The target was a bacterial ChsH2 C-terminal OB-fold domain-containing protein.

Target sequence: MELLTRTETWNITYQHALGETASWFYVQLRDHGKLYGRRCPQSGRVLVPPRAFSDQTLEPTAEWVEVGPGGVIETFTIVYESFKHLPDPPYAFGYVRLDGADTALGGFFRGVDLSDPKAAAARLAVGTRVMTHFAPQRKGDISDLWFEVES

Starting minibinder sequence: GKYPTDLEFEEDSIALFVHEGGERYLVARFDKDKGTLSFFKDGDDPSEEGIIVPMTEDQGLQMLELLAAYIS

Predicted starting complex, target first:
């Protein structure tokens, strides 16, 4: 199993390894353009991203479930104000409940005209169907994907 | 992909910083008690946030990671 690392700085620069679960998820995204959730053995819920809390199991019987690439918008935010170092406005982000998942995945929305705030909010309204799009060259993090409203 | 970033984990918040010119600037913070993500203009006094978006703690961490990936 390939394990991925991320660099984080907290007053003192450090690196931490992603756990096996997170690494597997991002390897599938990087190498295959596919998204997976992990079924919680206690609740039966398919969690995306597959996050480990204090009691994550890496048991051989743990179930990975492919999710999406379609889904529905659960929340959205459209930014019209400039913030230094953030993307040039306007841009939109939010959370999408992918088909087969019981939690929502965060990402940017693209392919929507954001120039009229009322029209843009209507296009991204909660419950709207979207398709996940994947970058043609992927690096194994969440910037490898975005959401677009289904035509 | 222009600037290094880092996340600062504290008991009550998670903050995203960007590094530019030898200095560290606050970009966004998730407040665990309020359940809100805030954006900050130019790392100035955080007493006046620009955008405040309610979300869960898991969503807050996800969004900070998404912004970090876009900045880097």
């Amino acid at each position: 199993m390939e394990l991925l690392t991320r660099t984080e700085t907290w007053n003192i620069t450090y690196q931490h390894a992603l756990g096996e679960t997170a690494s597997w998820f991002y390897v599938q995204l990087r190498d295959h353009g596919k998204l997976y959730g992990r079924r919680c053995p206690q609740s039966g819920r398919v969690l995306v991203p597959p996050r480990a809390f204090s009691d994550q199991t890496l048991e051989p019987t743990a179930e990975w479930v492919e999710v999406g690439p379609g889904g529905v918008i659960e929340t959205f935010t459209i930014v019209y104000e400039s913030f230094k170092h953030l993307p040039d406005p306007p841009y939109a982000f939010g959370y999408v409940r992918l088909d087969g998942a019981d939690t929502a995945l965060g990402g940017f929305f693209r392919g929507v005209d954001l120039s009229d705030p009322k029209a843009a909010a209507a296009r991204l309204a909660v419950g709207t169907r979207v398709m996940t799009h994947f970058a043609p060259q992927r690096k194994g993090d969440i910037s490898d994907l975005w959401f677009e409203v289904e035509s | 992909g222009k600037y290094p970033t880092d996340l600062e984990f504290e008991e009550d918040s998670i903050a995203l910083f960007v590094h530019e010119g030898g200095e560290r600037y606050l970009v966004a913070r998730f407040d665990k008690d309020k359940g809100t993500l805030s954006f900050f203009k130019d790392g100035d006094d955080p007493s006046e946030e620009g955008i405040i978006v309610p979300m869960t703690e898991d969503q807050g961490l996800q969004m900070l990671e998404l912004l970090a990936a876009y900045i880097s």

All structures and outcomes described here were computed, and none was measured in the laboratory.

The first variant combined Q62V and L66V in the binder helix. Gln62 had contacted target Pro49 and Tyr95 and hydrogen-bonded to the Gly106 backbone, while Leu66 had rested against target Gly107, Phe108 and Ile142. With these replacements, binding was predicted to be much poorer. Val62 kept only target Pro49, and Val66 lost target Gly107. Valine, short and poorly suited to helices, probably could not reach far enough.

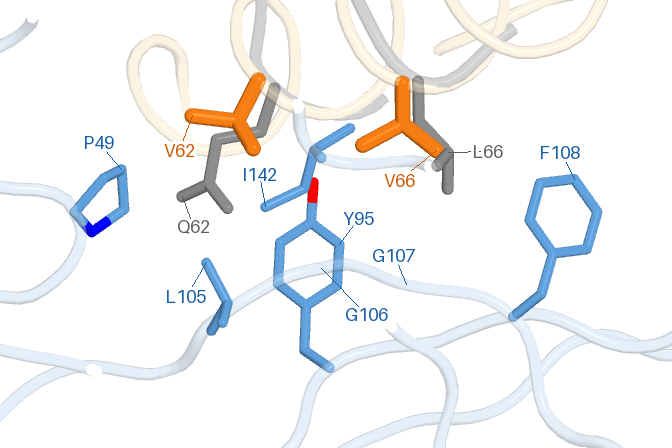
Q62V and L66V (old side chains gray, new orange) beside target Pro49, Tyr95, Gly106, Phe108 and Ile142 (blue). In every panel, a dashed line is a polar contact in that particular model; the text follows the consensus of the predictions, so the two can differ.

E20S and G50D altered binder strands 2 and 5. Glu20 had formed a salt bridge with target Lys84 and a hydrogen bond with His85; Gly50 had grazed target Phe83. In this variant, the modelled interaction was weakened. Ser20 only brushed target His85 and Asp50 found no stable partner, so the lost polar bonds were a plausible cause.

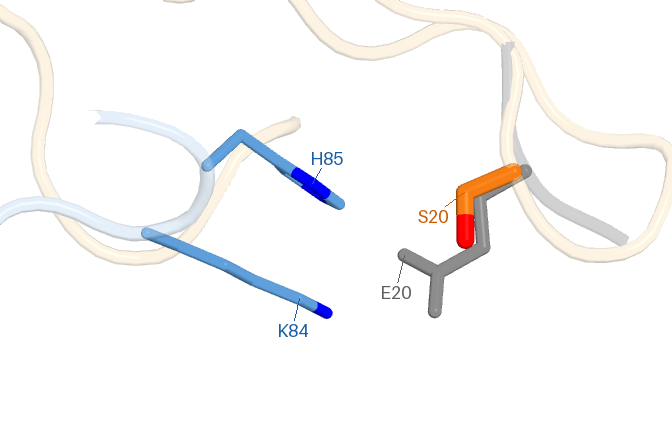
E20S beside target Lys84 and His85.

F9W and V27F enlarged residues in binder strands 1 and 3, where Phe9 had skimmed target Trp10 and Val27 had contacted target Leu86. The predicted result was much poorer binding. The variant could not be placed reliably on the target, so no contacts were available to explain the loss.

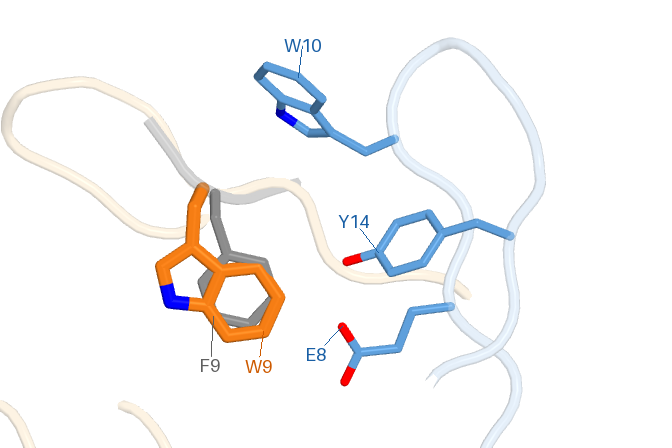
F9W, superimposed on the parent's pose, near target Glu8, Trp10 and Tyr14.

Q59D and Q62W changed the binder helix. Gln59 had contacted target Tyr95 and hydrogen-bonded to it through its own backbone; Gln62 had engaged target Pro49, Tyr95 and Gly106. With both replacements made, binding was expected to be comparable, and the parent sequence was retained. These contacts persisted and Trp62 added packing against target Leu105, Gly106 and Ile142, although binder Lys41 stopped packing against target Glu81. Position 62 apparently had room for a large side chain that preserved the hydrogen bond.

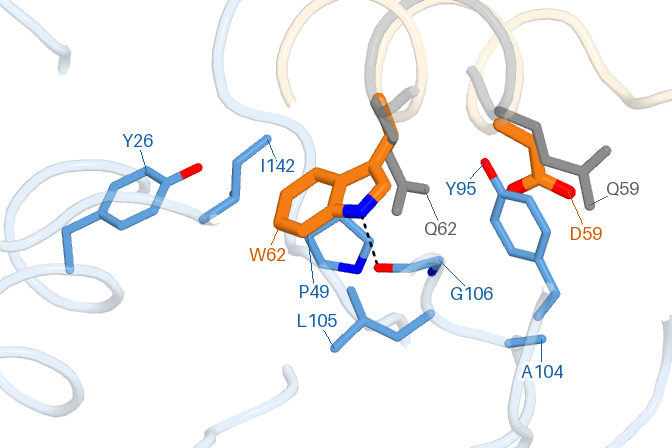
Q62W and Q59D with target Pro49, Tyr95, Leu105, Gly106 and Ile142.

V27I in strand 3 and L67M in the helix replaced binder residues that had both touched target Leu86. In this variant, the computed interaction was strengthened, and both replacements entered the parent sequence. Ile27 additionally reached target His85, which binder Tyr25 released, and Met67 added target Phe93 and Phe108. Slightly longer nonpolar side chains probably filled this region better, though neither replacement was tested alone.

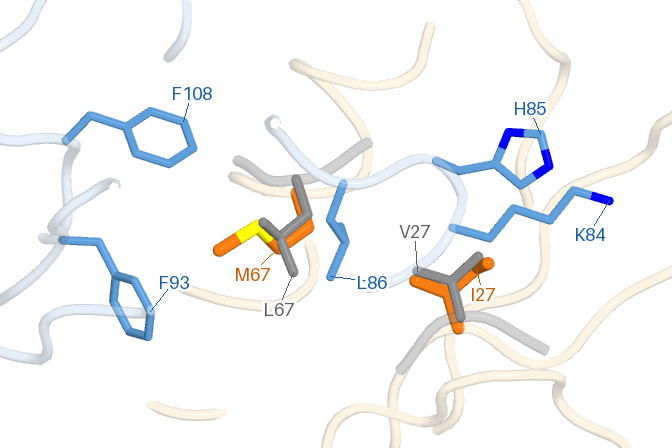
L67M and V27I among target His85, Leu86, Phe93 and Phe108.

I27Y placed an aromatic ring where binder Ile27 had met target His85 and Leu86. The prediction was much poorer binding. Tyr27 hydrogen-bonded to the target Lys84 backbone, but binder Val18 lost target His85, and binder Phe39 and Met67 lost target Phe93. The ring seemed too bulky, gaining a polar bond at the expense of nearby packing.

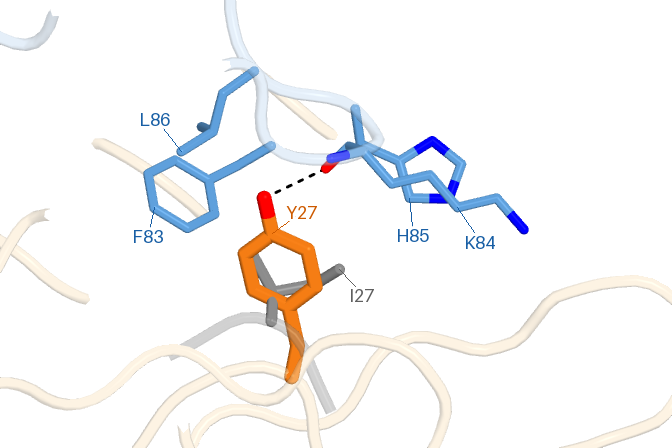
I27Y beside target Phe83, Lys84, His85 and Leu86.

E20L and L66N replaced the binder glutamate bonded to target Lys84 and His85 and the leucine lying on target Gly107, Phe108 and Ile142. With this pair, binding was predicted to be much weaker. Leu20 lost the polar bonds; Asn66 bonded to the target Gly106 backbone but left Gly107 and Phe108. New contacts elsewhere apparently could not offset the mismatched polarity.

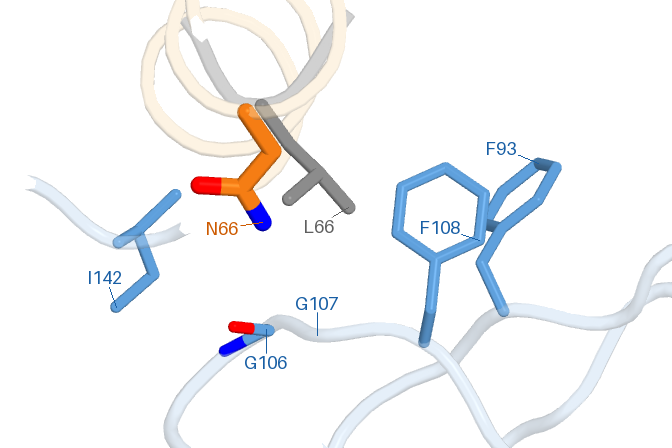
L66N with target Gly106, Gly107, Phe108 and Ile142.

V53L lengthened a residue in binder strand 5 that had scarcely reached target Thr77. In the V53L variant, the modelled interaction was strengthened, and the replacement was carried forward. Leu53 settled against target Thr77 and Phe93, and binder Asp58 gained a salt bridge with target Arg51. The added reach probably closed a gap in the nonpolar packing.

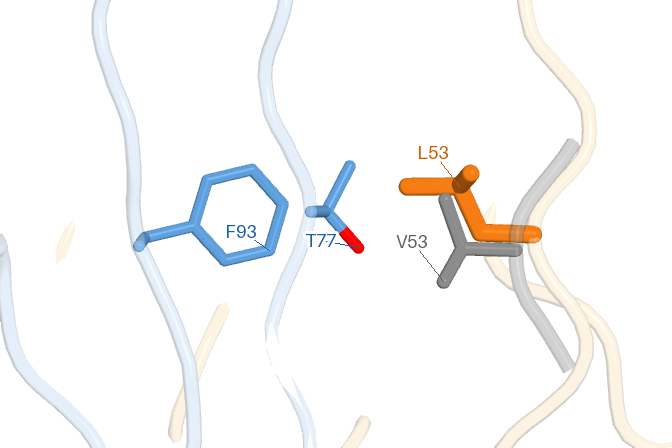
V53L beside target Thr77 and Phe93.

K41P and L53F replaced a binder loop lysine touching target Phe83 and the new leucine touching target Thr77 and Phe93. The computed outcome was much poorer binding. Both positions kept their partners, so the contacts offered no explanation. Proline may have strained the loop, or phenylalanine may have crowded its site.

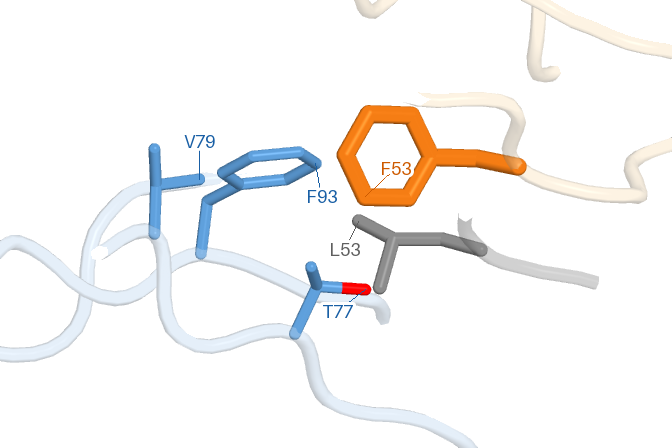
L53F near target Thr77, Val79 and Phe93.

I51V and Y70A shortened residues in binder strand 5 and the helix. Ile51 had contacted target Val79 and Phe83, and Tyr70 had covered target Leu86 and Pro87. With these replacements, binding was expected to be poorer. The binder shifted: Val51 merely grazed target Thr77, Ala70 met target Pro87 and Phe108, and binder Leu53 lost its packing. The larger side chains had probably helped to hold the binder in position.

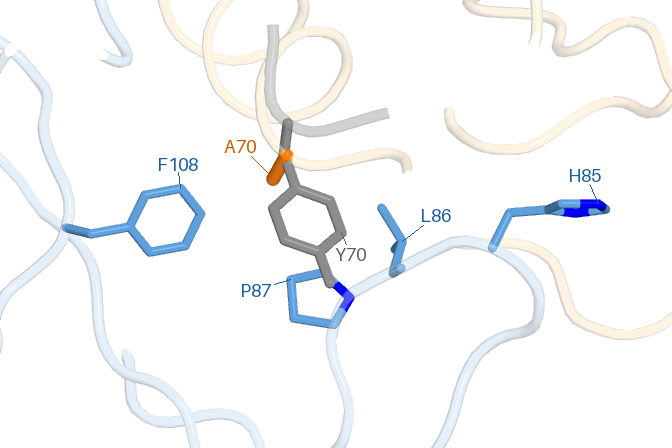
Y70A with target Leu86, Pro87 and Phe108.

L53I and L66M exchanged the binder leucines lying against target Thr77 and Phe93 and against target Gly107, Phe108 and Ile142, respectively. In this variant, the predicted interaction was weakened. All those partners remained and Met66 added target Phe93, leaving the loss unexplained by contacts. Leucine's shape may have fitted one or both sites better.

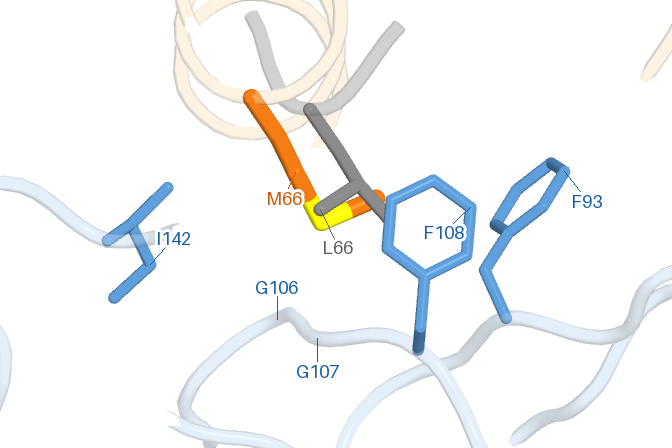
L66M among target Phe93, Gly107, Phe108 and Ile142.

F39Y and I51M altered binder strands 4 and 5. Phe39 had sat among target Phe83, Leu86 and Phe93, and Ile51 against target Val79 and Phe83. The net prediction was much poorer binding. The binder moved, Met51 switched to target Thr77 and Phe93, and binder Tyr39, Leu53 and Met67 all lost target Phe93. A hydroxyl in a nonpolar cluster, or methionine displacing its neighbours, could have been responsible.

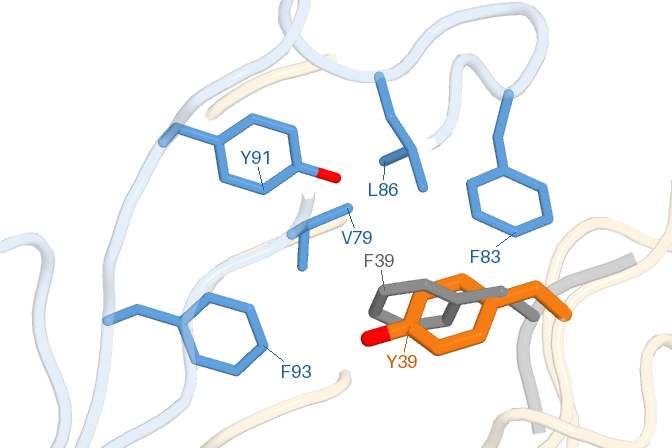
F39Y surrounded by target Phe83, Leu86 and Phe93.

E20A and Y70P replaced the binder glutamate paired with target Lys84 and His85 and the tyrosine over target Leu86 and Pro87. With both made, binding was predicted to be much poorer. Ala20 made no polar bonds, and Pro70 traded target Leu86 for Phe108. Besides these changes, proline may have distorted the end of the helix.

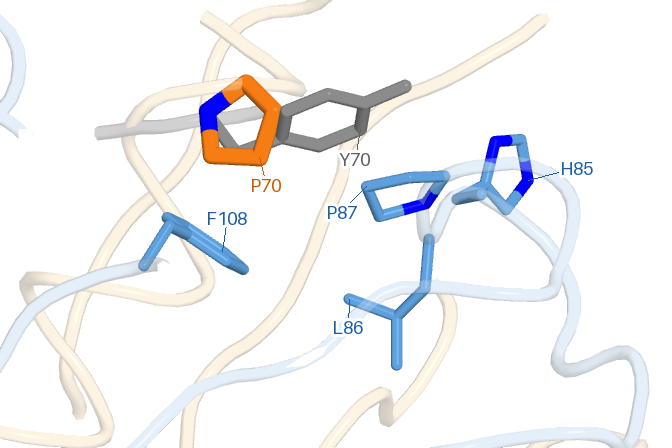
Y70P near target Leu86, Pro87 and Phe108.

F40Y in strand 4 and A69F in the helix enlarged peripheral binder residues. Phe40 had brushed target Phe83, and Ala69 had lightly touched target Lys139, Asp141, Ile142 and Ser143. In this variant, the modelled interaction was greatly weakened. Tyr40 remained marginal, Phe69 pressed against target Asp141, Ile142 and Ser143, and binder Gln62 lost a hydrogen bond to the target Ala104 backbone. A large ring may have suited this partly polar patch poorly, although F40Y could also have contributed.

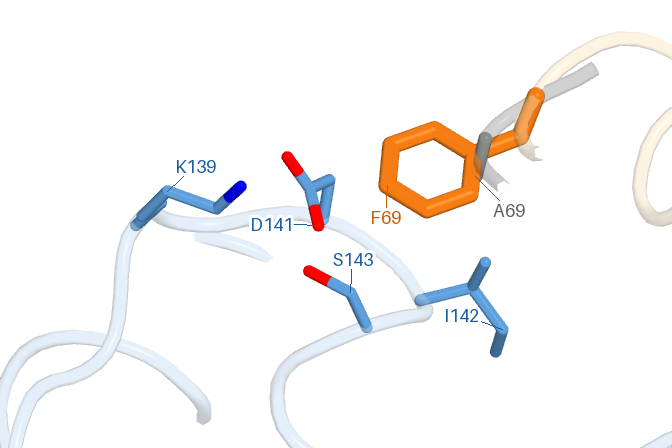
A69F facing target Lys139, Asp141, Ile142 and Ser143.

M63I and M67I changed methionines in the binder helix. Met63 had contacted target Phe93 and Tyr95, and Met67 target Leu86, Phe93 and Phe108. The predicted result was much poorer binding. Ile63 kept its partners, but Ile67 only skimmed target Leu86, and binder Glu20 lost its salt bridge. Isoleucine, branched next to the backbone, probably lacked methionine's reach and flexibility.

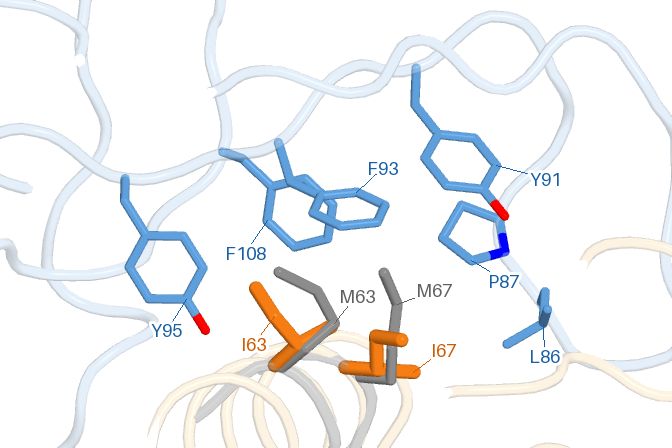
M67I and M63I with target Leu86, Phe93, Tyr95 and Phe108.

G50I and M63V replaced a binder strand glycine that had grazed target Glu81 and Phe83 and the helix methionine on target Phe93 and Tyr95. With this pair, binding was expected to be poorer. Val63 kept its partners and Ile50 engaged target Phe83, but binder Ile51 and Leu53 lost target Phe83 and Phe93, respectively. The new contact may simply have displaced existing packing.

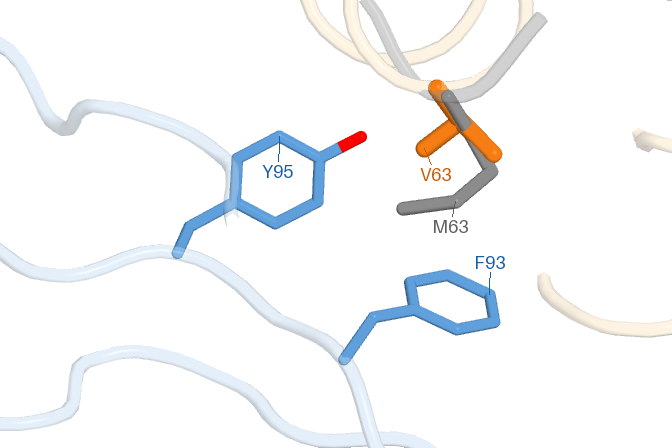
M63V beside target Phe93 and Tyr95.

D58N and L66P altered the binder helix, where Asp58 had paired with target Arg51 and Leu66 had contacted target Gly107, Phe108 and Ile142. In this variant, the computed interaction was greatly weakened. No dependable arrangement of the complex emerged. Proline probably disrupted the helix, and asparagine lacked the charge for a salt bridge.

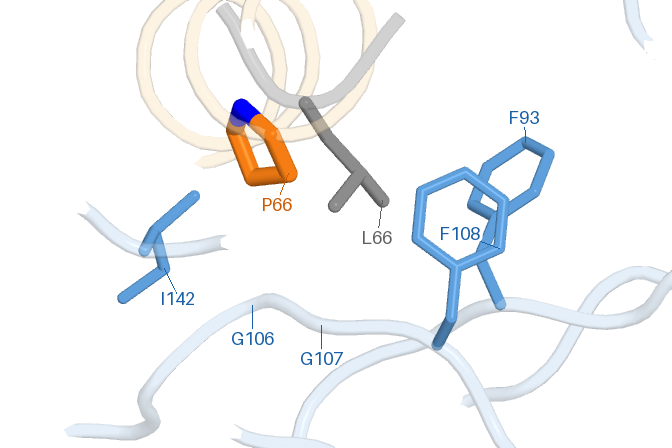
L66P with target Phe93, Gly107, Phe108 and Ile142.

T5V and A28L changed residues in binder strands 1 and 3, neither of which had held a stable target contact. The prediction was improved binding, and both replacements were kept. Val5 still had no steady partner and Leu28 only brushed target Leu86, while binder Lys41 and Met67 gained packing against target Glu81 and Tyr91, respectively. Direct contacts explained little; the more hydrophobic side chains may have steadied the binder's own fold.

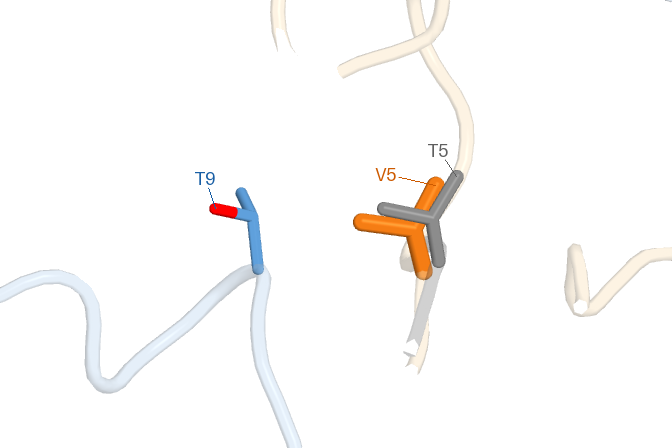
T5V near target Thr9.

The best design overall carried T5V, V27I, A28L, V53L and L67M, and was predicted to bind much better than the starting minibinder.

Final sequence: GKYPVDLEFEEDSIALFVHEGGERYLILRFDKDKGTLSFFKDGDDPSEEGIILPMTEDQGLQMLELMAAYIS

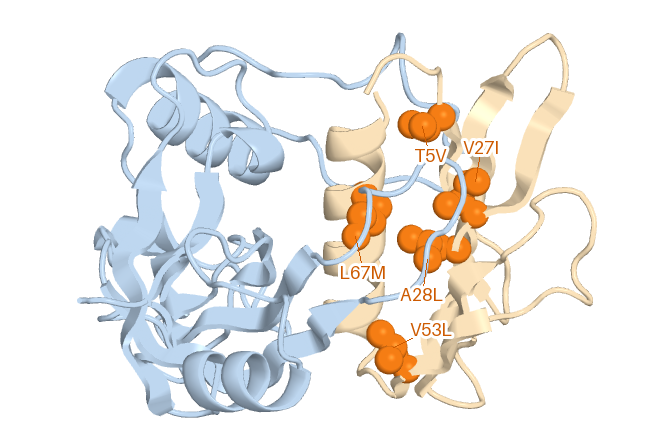
The final complex, with the target pale blue, the binder pale orange and side chains that differ from the start as orange spheres.

The predictions favored a binder that covered target Phe83, Leu86, Phe93, Tyr95 and Phe108 with closely fitted nonpolar side chains. On the binder strands, this meant an aromatic Phe39 and medium-sized aliphatic residues: Ile27, Ile51 and Leu53. On the helix, it meant flexible Met63 and Met67, leucine at 66 and an aromatic Tyr70. Around this core, the favored designs kept acidic Glu20 and Asp58 opposite target Lys84 and Arg51, Lys41 near target Glu81, and a residue at 62 able to hydrogen-bond to the target Gly106 backbone. Hydrophobic residues at binder positions 5 and 28 were favored as a pair, despite little direct contact.

The predictions disfavored variants with aromatic rings at binder positions 27, 53 or 69, proline in the helix or at 41, valine or isoleucine replacing the helix's contact residues, or no carboxylate at 20. Because most replacements came in pairs, the clearest single-position evidence was for leucine over valine at 53 and isoleucine over tyrosine at 27. Overall, the predictions favored modest gains in reach that left the surrounding packing largely intact.